The target is a bacterial DUF4258 domain-containing protein.

Target sequence: MIRYDPHAFFQINRREILTSLVEETIANPDKIETKGNKCSFLKCYPERRKMLRVVTREDDHEYVITAYFDRRKPCG

Starting nanobody, numbered sequentially along the chain: QVQLVESGGGLVQAGGSLRLSCAASRRISDNFAVAWFRQAPGKEREFVAKIILITDSATYGDSVKGRFTISRDKGKNTVYLQMDSLKPEDTAVYYCAAIELTSEYRPGGEYDYWGQGTQVTVSS

A model of the two together, with the target as the first chain:
Amino acid sequence: MIRYDPHAFFQINRREILTSLVEETIANPDKIETKGNKCSFLKCYPERRKMLRVVTREDDHEYVITAYFDRRKPCG
Amino acid sequence: QVQLVESGGGLVQAGGSLRLSCAASRRISDNFAVAWFRQAPGKEREFVAKIILITDSATYGDSVKGRFTISRDKGKNTVYLQMDSLKPEDTAVYYCAAIELTSEYRPGGEYDYWGQGTQVTVSS
């Protein structure tokens, strides 16, 4: 079950990111990145013309640290 | 480079089961997605199932959901497709494909590595 760091949950809601998109991105990513103790799952949402980045613990891919549409990752 | 070899195809009666195997020439890291596609004569290639190895999360095409199961053996370089309740409409050449998800994103989502295919024939 996907769990959110309290700060992450606040920011995701403020950014108006649906938790369904976060779950979809972890389950079916287009790209993954691993750096240190964190893992990023990225998925293209053409309607936003950017990839959604979901950052989790590397040791727990169901614990979300943050999520945002990454301006550095255009797609379309 | 990764070479993929499918096996387990054959002739089976409707309602029967087959298990396909996709063996990789070397260890497949958790950074890969592995998928099965199929193509019947005169038809477009159809997505069947995908597994994301880092999470073991599976996705299925609508025509096979509930009947097919994709899995992998972490101790081996092998991904499986268990096909149950087979129908004549499942008759096709089945292809295994893989893509490394840590590589640079490419629009279109084309898989980099493909097997030669294995024939599955379901008789009525």
């Amino acid at each position: 079950m996907i769990r959110y760091d309290p700060h992450a949950f606040f920011q995701i809601n403020r950014r108006e990111i649906l938790t369904s998109l976060v779950e979809e991105t972890i389950a079916n990513p287009d790209k993954i990145e691993t750096k240190g103790n964190k893992c990023s799952f990225l998925k293209c949402y053409p309607e936003r013309r950017k990839m959604l980045r979901v950052v989790t613990r590397e040791d727990d891919h169901e614990y979300v640290i943050t999520a945002y549409f990454d301006r550095r990752k255009p797609c379309g | 480079q990764v070479q993929l070899v499918e096996s387990g195809g054959g002739l089976v009666q409707a309602g029967g089961s087959l298990r396909l195997s996709c063996a990789a020439s070397r260890r497949i890291s958790d950074n890969f997605a592995v998928a099965w596609f199929r193509q019947a004569p005169g038809k477009e290639r159809e997505f069947v199932a995908k597994i994301i190895l880092i999470t073991d999360s599976a996705t299925y095409g609508d025509s096979v959901k509930g009947r097919f199961t994709i899995s992998r053996d972490k101790g081996k370089n092998t991904v499986y497709l268990q096909m149950d309740s087979l129908k004549p409409e499942d008759t096709a050449v089945y292809y295994c494909a893989a893509i490394e998800l840590t590589s640079e994103y490419r629009p279109g989502g084309e898989y980099d590595y493909w097997g030669q295919g294995t024939q599955v024939t379901v008789s009525s």

All structures and binding effects described here are computed rather than measured.

The first variant changes leucine 101 to methionine in the binder's CDR3. The edit is predicted to leave affinity about the same. Both residues pair their backbone with that of target Ile32 and rest against it, while methionine trades target Lys31 for Pro29 and Asp30. The exchange seems to be an even one, and the starting design remains the parent sequence, the one on which further edits are made.

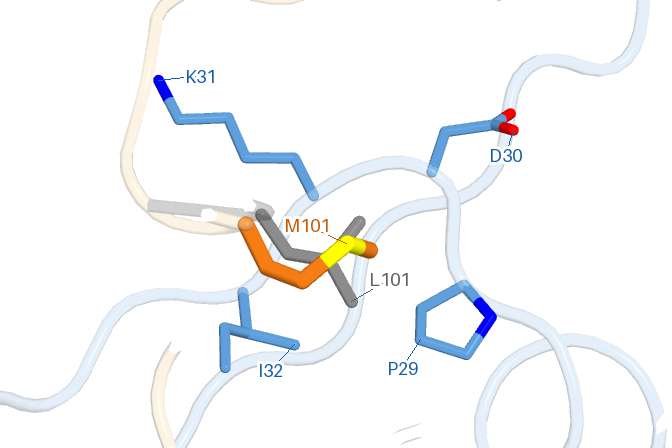
Leucine 101 to methionine beside target Pro29, Asp30, Lys31 and Ile32, with the old side chain gray, the new one orange and target residues blue. Each close-up shows one of several predicted models, with close polar atoms joined by dashes; a bond that most other predictions lack is treated as absent in the text.

Next come four edits across the three CDRs: asparagine 31 to proline, threonine 59 to glutamine, leucine 101 to glutamate and threonine 102 to tryptophan. One would expect this variant to bind far more weakly than the parent sequence. It cannot be placed reliably on the target. Putting a charge where Leu101 meets target Ile32 is a plausible problem, but no edit can be singled out.

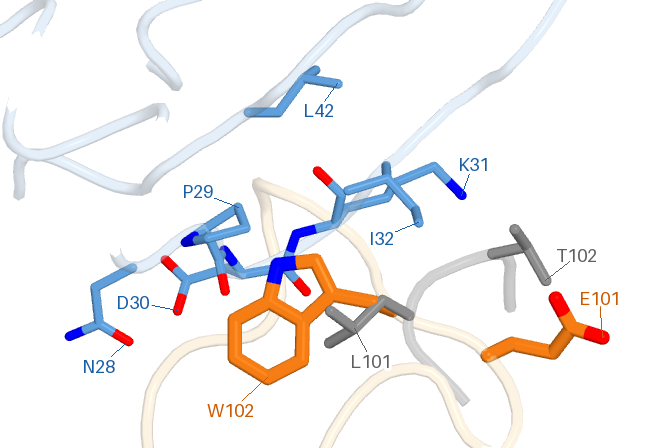
Leucine 101 to glutamate and threonine 102 to tryptophan, overlaid on the parent pose near target Asp30, Lys31 and Ile32.

Following the edit of asparagine 31 to phenylalanine in CDR1, the binder is predicted to bind more weakly. Asn31 lies against target Ile32, whereas the ring finds no lasting partner. Binder Phe32 picks up target Pro29, Asp30 and Lys31, but Ile54 loses target His61, and Leu101 loses target Lys31 and its backbone hydrogen bond to Ile32. The added bulk apparently shifts how the nanobody sits.

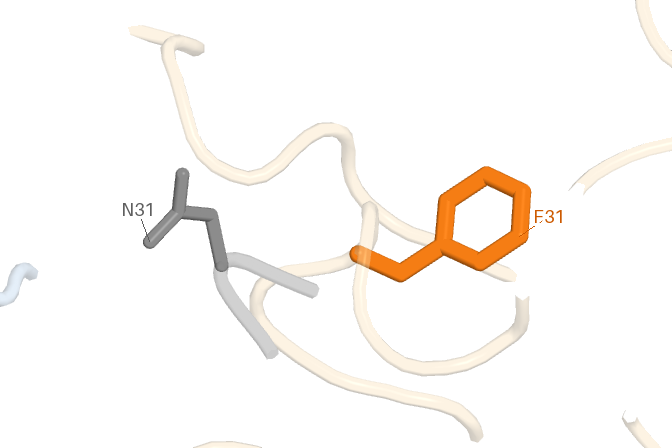
Asparagine 31 to phenylalanine, with the old binder overlaid on the new pose and no target residue near enough to draw.

Changing threonine 102 to isoleucine in CDR3 compromises predicted affinity. Isoleucine still leans on target Ile32, but the backbone hydrogen bond to target Lys31 is gone. A side chain can influence how its own main chain lies, and here the extra hydrocarbon seems not to repay the lost bond.

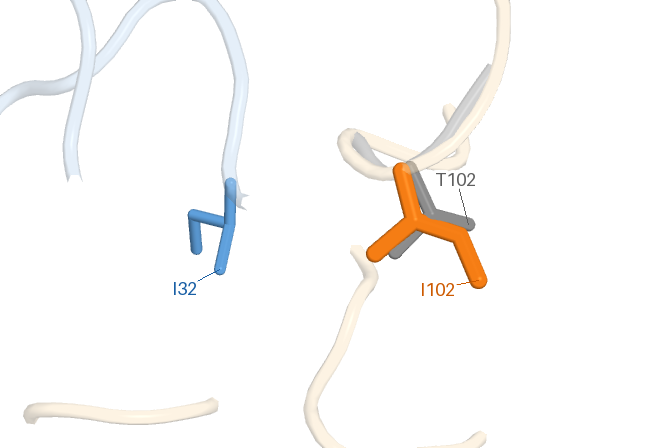
Threonine 102 to isoleucine beside target Ile32.

With isoleucine 52 changed to arginine in CDR2, one would expect much weaker binding. Ile52 sits against target Pro29, and the variant has no dependable bound arrangement. A proline ring offers a small nonpolar surface, probably a poor partner for a long side chain whose charge needs water or a counterion.

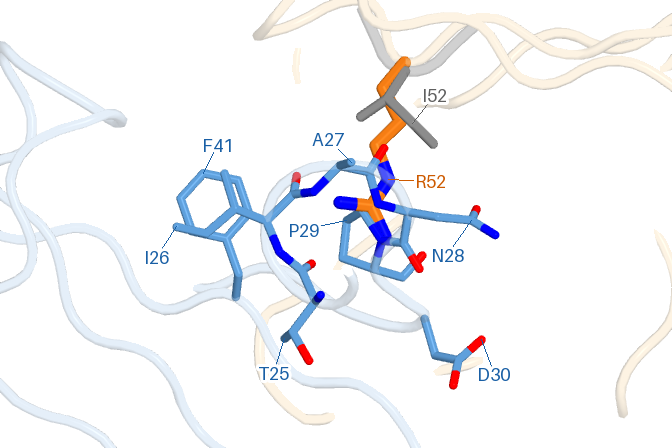
Isoleucine 52 to arginine, overlaid on the parent pose near target Asn28, Pro29 and Phe41.

Another variant combines lysine 50 to threonine, isoleucine 52 to methionine and serine 57 to tryptophan in CDR2 with leucine 101 to phenylalanine in CDR3. Following these edits, modelled binding is far weaker. In the parent sequence, Lys50 hydrogen-bonds to target Asn28 and Ser57 to the backbone of target Ala27, while Ile52 and Leu101 cover target Pro29 and Ile32, respectively. No convincing complex emerges with all four replaced, and their individual effects cannot be separated.

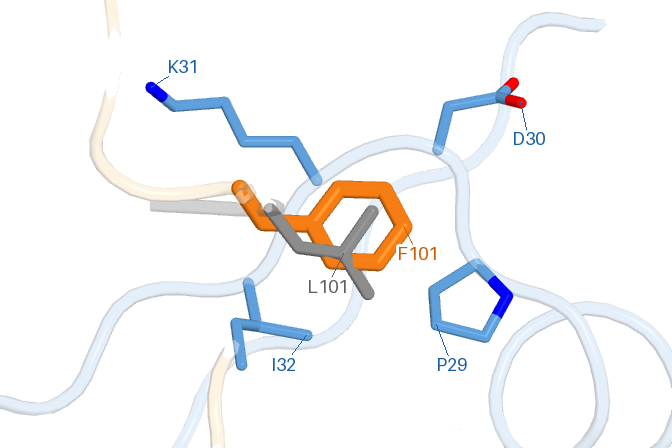
Leucine 101 to phenylalanine, overlaid on the parent pose near target Pro29 through Ile32.

The edit of isoleucine 54 to threonine in CDR2 severely compromises predicted affinity. Ile54 reaches target Ile32, Phe41 and His61, and with threonine the binder's placement becomes uncertain. Threonine keeps the branched shape but is shorter and carries a hydroxyl, which suggests that this largely hydrophobic patch needs more nonpolar bulk.

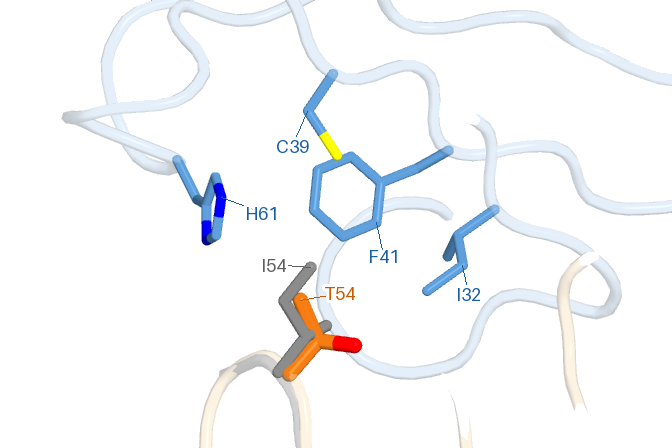
Isoleucine 54 to threonine, overlaid on the parent pose among target Ile32, Cys39, Phe41 and His61.

Back in CDR3, one would expect changing glutamate 104 to tyrosine to weaken binding. Glu104 only grazes target Lys31, and tyrosine makes no persistent contact, so direct contacts explain little. Removing a negative charge near a lysine may cost some electrostatic attraction.

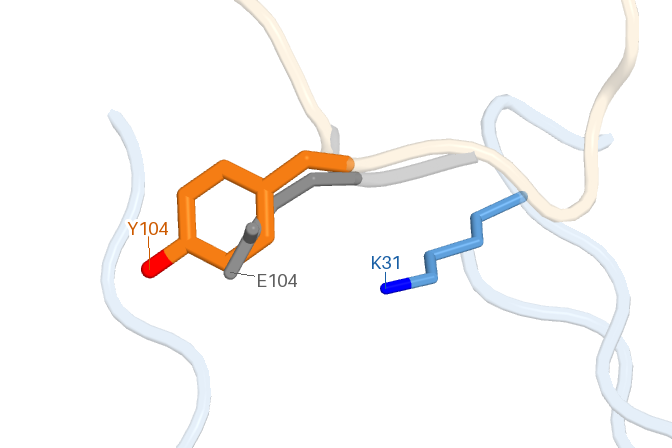
Glutamate 104 to tyrosine near target Lys31.

Following the edit of threonine 55 to valine in CDR2, the binder is predicted to bind much more strongly. Thr55 touches target Phe41, and valine keeps that contact while adding target His61. The two side chains are almost the same shape, with a methyl replacing a hydroxyl. The likely gain is a better match to the aromatic rings without the cost of stripping water from a polar group. Val55 enters the parent sequence.

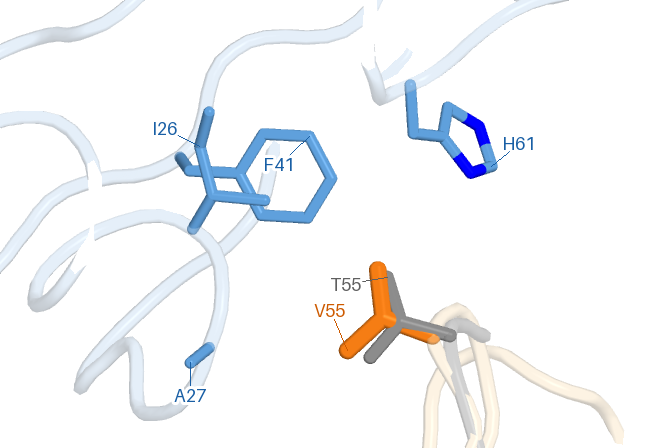
Threonine 55 to valine with target Ile26, Ala27, Phe41 and His61.

On this background, changing serine 103 to proline in CDR3 sharply reduces computed affinity. Ser103 makes a backbone hydrogen bond to target Lys31, whereas the proline variant yields no trustworthy complex. Proline lacks an amide hydrogen and restricts the main chain, and either property could upset this stretch of the loop.

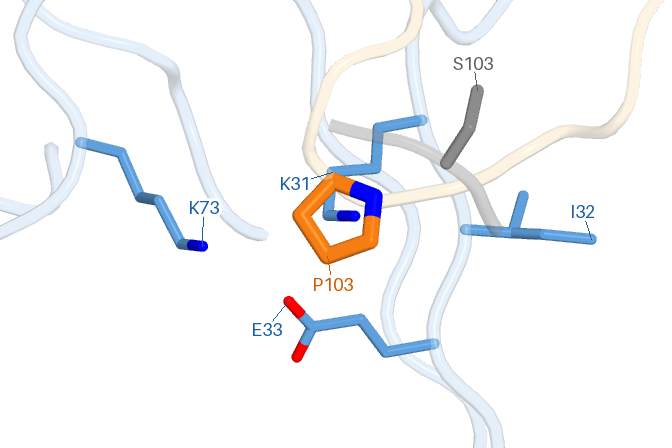
Serine 103 to proline, overlaid on the parent pose near target Lys31, Ile32, Glu33 and Lys73.

At the same position, one would expect serine 103 to tryptophan to give weaker binding than the parent sequence. The backbone hydrogen bond to target Lys31 gives way to a glancing contact. The large indole presumably pulls the loop out of its bonding geometry without finding a surface of its own.

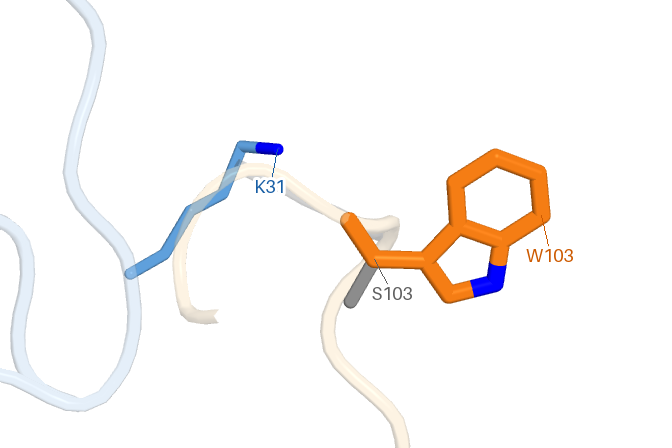
Serine 103 to tryptophan beside target Lys31.

After the edit of threonine 59 to isoleucine in CDR2, the binder is modelled to bind more strongly. Threonine scarcely reaches target Asn28, while isoleucine settles against it. Although asparagine is polar, its methylene and flat amide still offer a packing surface, and the longer side chain probably closes a gap. Ile59 joins Val55 in the parent sequence.

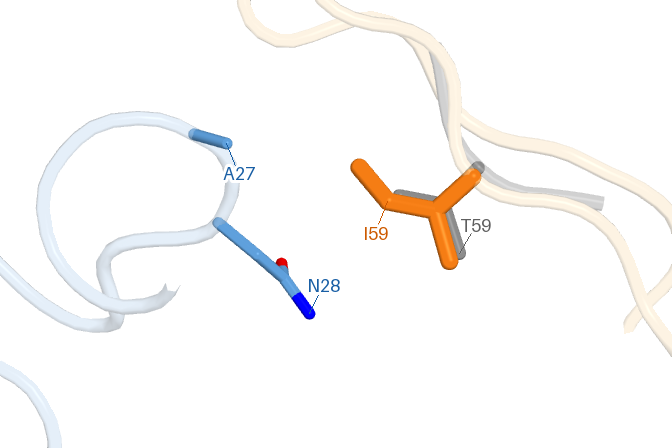
Threonine 59 to isoleucine beside target Ala27 and Asn28.

Changing isoleucine 54 to alanine in CDR2 greatly lowers predicted affinity. Alanine gains a backbone hydrogen bond to target His61 but gives up the packing against Ile32, Phe41 and His61. The loss spreads: binder Asn31 and Thr102 both leave target Ile32, and Thr102 loses its bond to target Lys31. Together with the threonine result at position 54, this suggests that Ile54 is an anchor that helps seat the other loops.

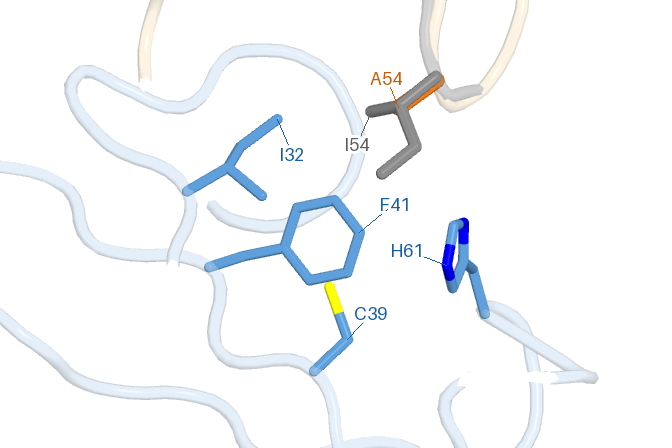
Isoleucine 54 to alanine among target Ile32, Cys39, Phe41 and His61.

Next door, with valine 55 changed to aspartate, one would expect far weaker binding. Val55 lies against target Phe41 and His61, and the aspartate variant has no well-defined position on the target. Valine, threonine and aspartate thus fare progressively worse as polarity rises, as they should if the site is sheltered from water.

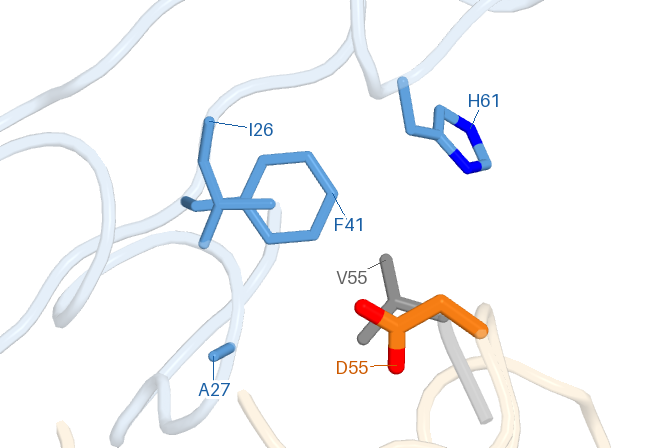
Valine 55 to aspartate, overlaid on the parent pose near target Ile26, Ala27, Phe41 and His61.

The edit of tyrosine 105 to tryptophan in CDR3 essentially spares predicted affinity. In the parent sequence, Tyr105 rests on target Asp30, Cys44 and Met51. Tryptophan keeps these and also reaches target Lys31 and Cys75. Either aromatic ring appears to serve, and since the wider footprint brings no clear gain, tyrosine stays.

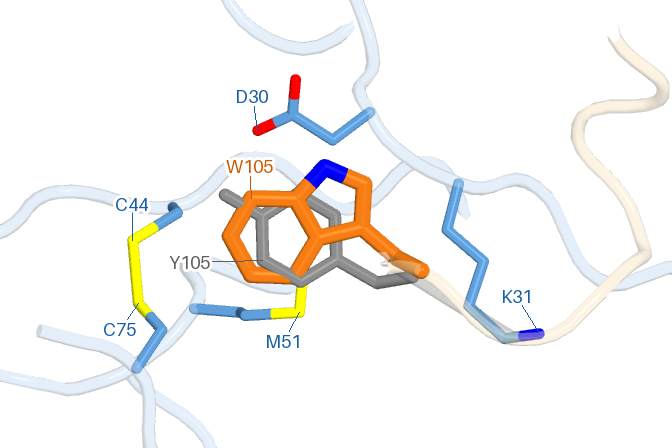
Tyrosine 105 to tryptophan with target Asp30, Lys31, Cys44, Met51 and Cys75.

In CDR2, one would expect the isoleucine 52 to leucine variant to bind far more weakly than the parent sequence. Leucine retains target Pro29 and even adds Asn28, so the contacts do not explain the loss. With arginine also faring badly, the position may depend on isoleucine's particular shape, branched close to the backbone.

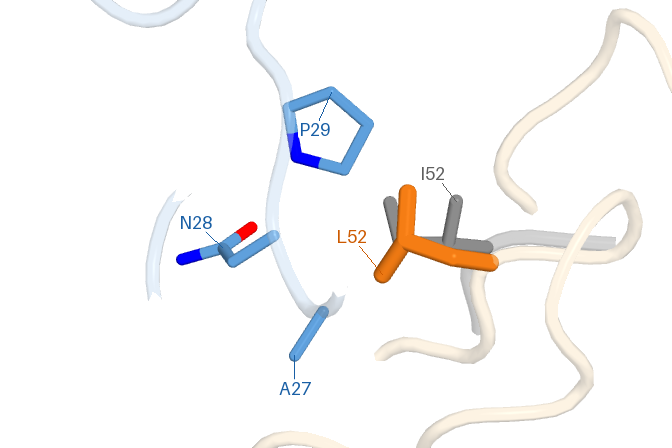
Isoleucine 52 to leucine beside target Ala27, Asn28 and Pro29.

A further variant changes asparagine 31 to glycine in CDR1, along with glutamate 100 to asparagine, threonine 102 to lysine and serine 103 to glutamine in CDR3. Following these edits, the binder is predicted to bind more strongly, and all four are kept. Gly31 gives up the contact with target Ile32, and position 100 has no stable partner before or after. Lys102 and Gln103 preserve the backbone hydrogen bonds to target Lys31, and Lys102 still lies against Ile32. These contacts do not account for the gain. Altered loop flexibility or charge might, but no single edit can take the credit.

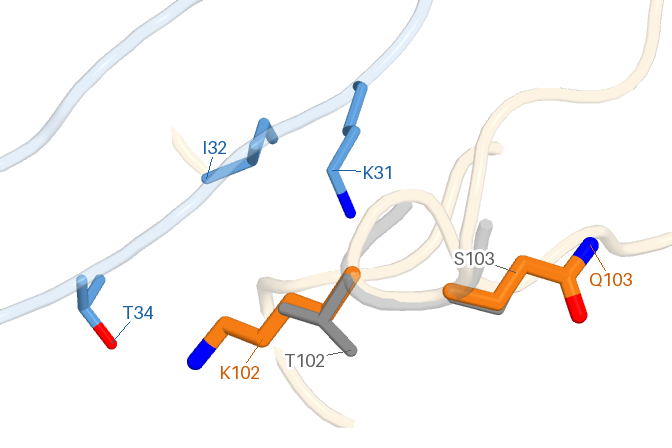
Threonine 102 to lysine and serine 103 to glutamine near target Lys31, Ile32 and Thr34.

That variant is the best design overall. It carries Gly31, Val55, Ile59, Asn100, Lys102 and Gln103, has a confidently modelled interface, and is predicted to bind far more strongly than the starting nanobody.

Final sequence: QVQLVESGGGLVQAGGSLRLSCAASRRISDGFAVAWFRQAPGKEREFVAKIILIVDSAIYGDSVKGRFTISRDKGKNTVYLQMDSLKPEDTAVYYCAAINLKQEYRPGGEYDYWGQGTQVTVSS

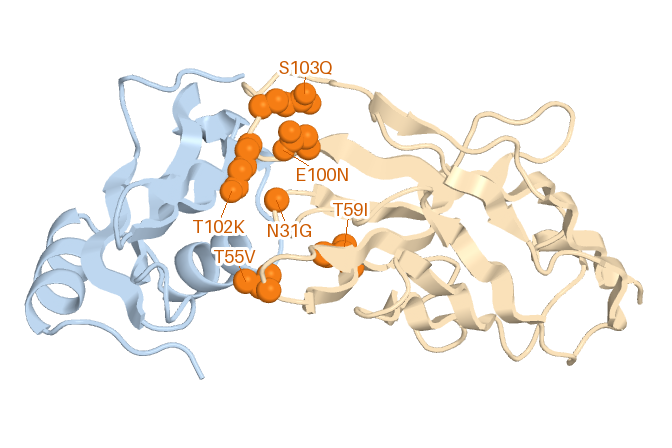
The final complex, with the target pale blue, the binder pale orange and side chains that differ from the start as orange spheres.

For this target, the predictions favor a closely fitted, nonpolar core in CDR2: Ile52 on target Pro29, Ile54 on target Ile32, Phe41 and His61, and Val55 on those same two rings. Around it, Ile59 and Lys50 meet target Asn28 through packing and a hydrogen bond, respectively, and Ser57 bonds to the backbone of target Ala27.

In CDR3, they favor side chains that preserve the backbone hydrogen bonds, from position 101 to target Ile32 and from 102 and 103 to target Lys31. Leucine or methionine serves at 101, and lysine and glutamine are accommodated at 102 and 103, at least in combination. Glu104, which forms a salt bridge with target Lys73 in the final model, is worth keeping, as is an aromatic ring at 105 against target Cys44 and Met51.

The edits to avoid in the binder are charge at 52 or 55, a smaller or more polar residue at 54, large aromatics at 31, 103 or 104, isoleucine at 102 and proline at 103. Even leucine at 52 is strongly disfavored, so added contacts alone are a poor guide to predicted affinity.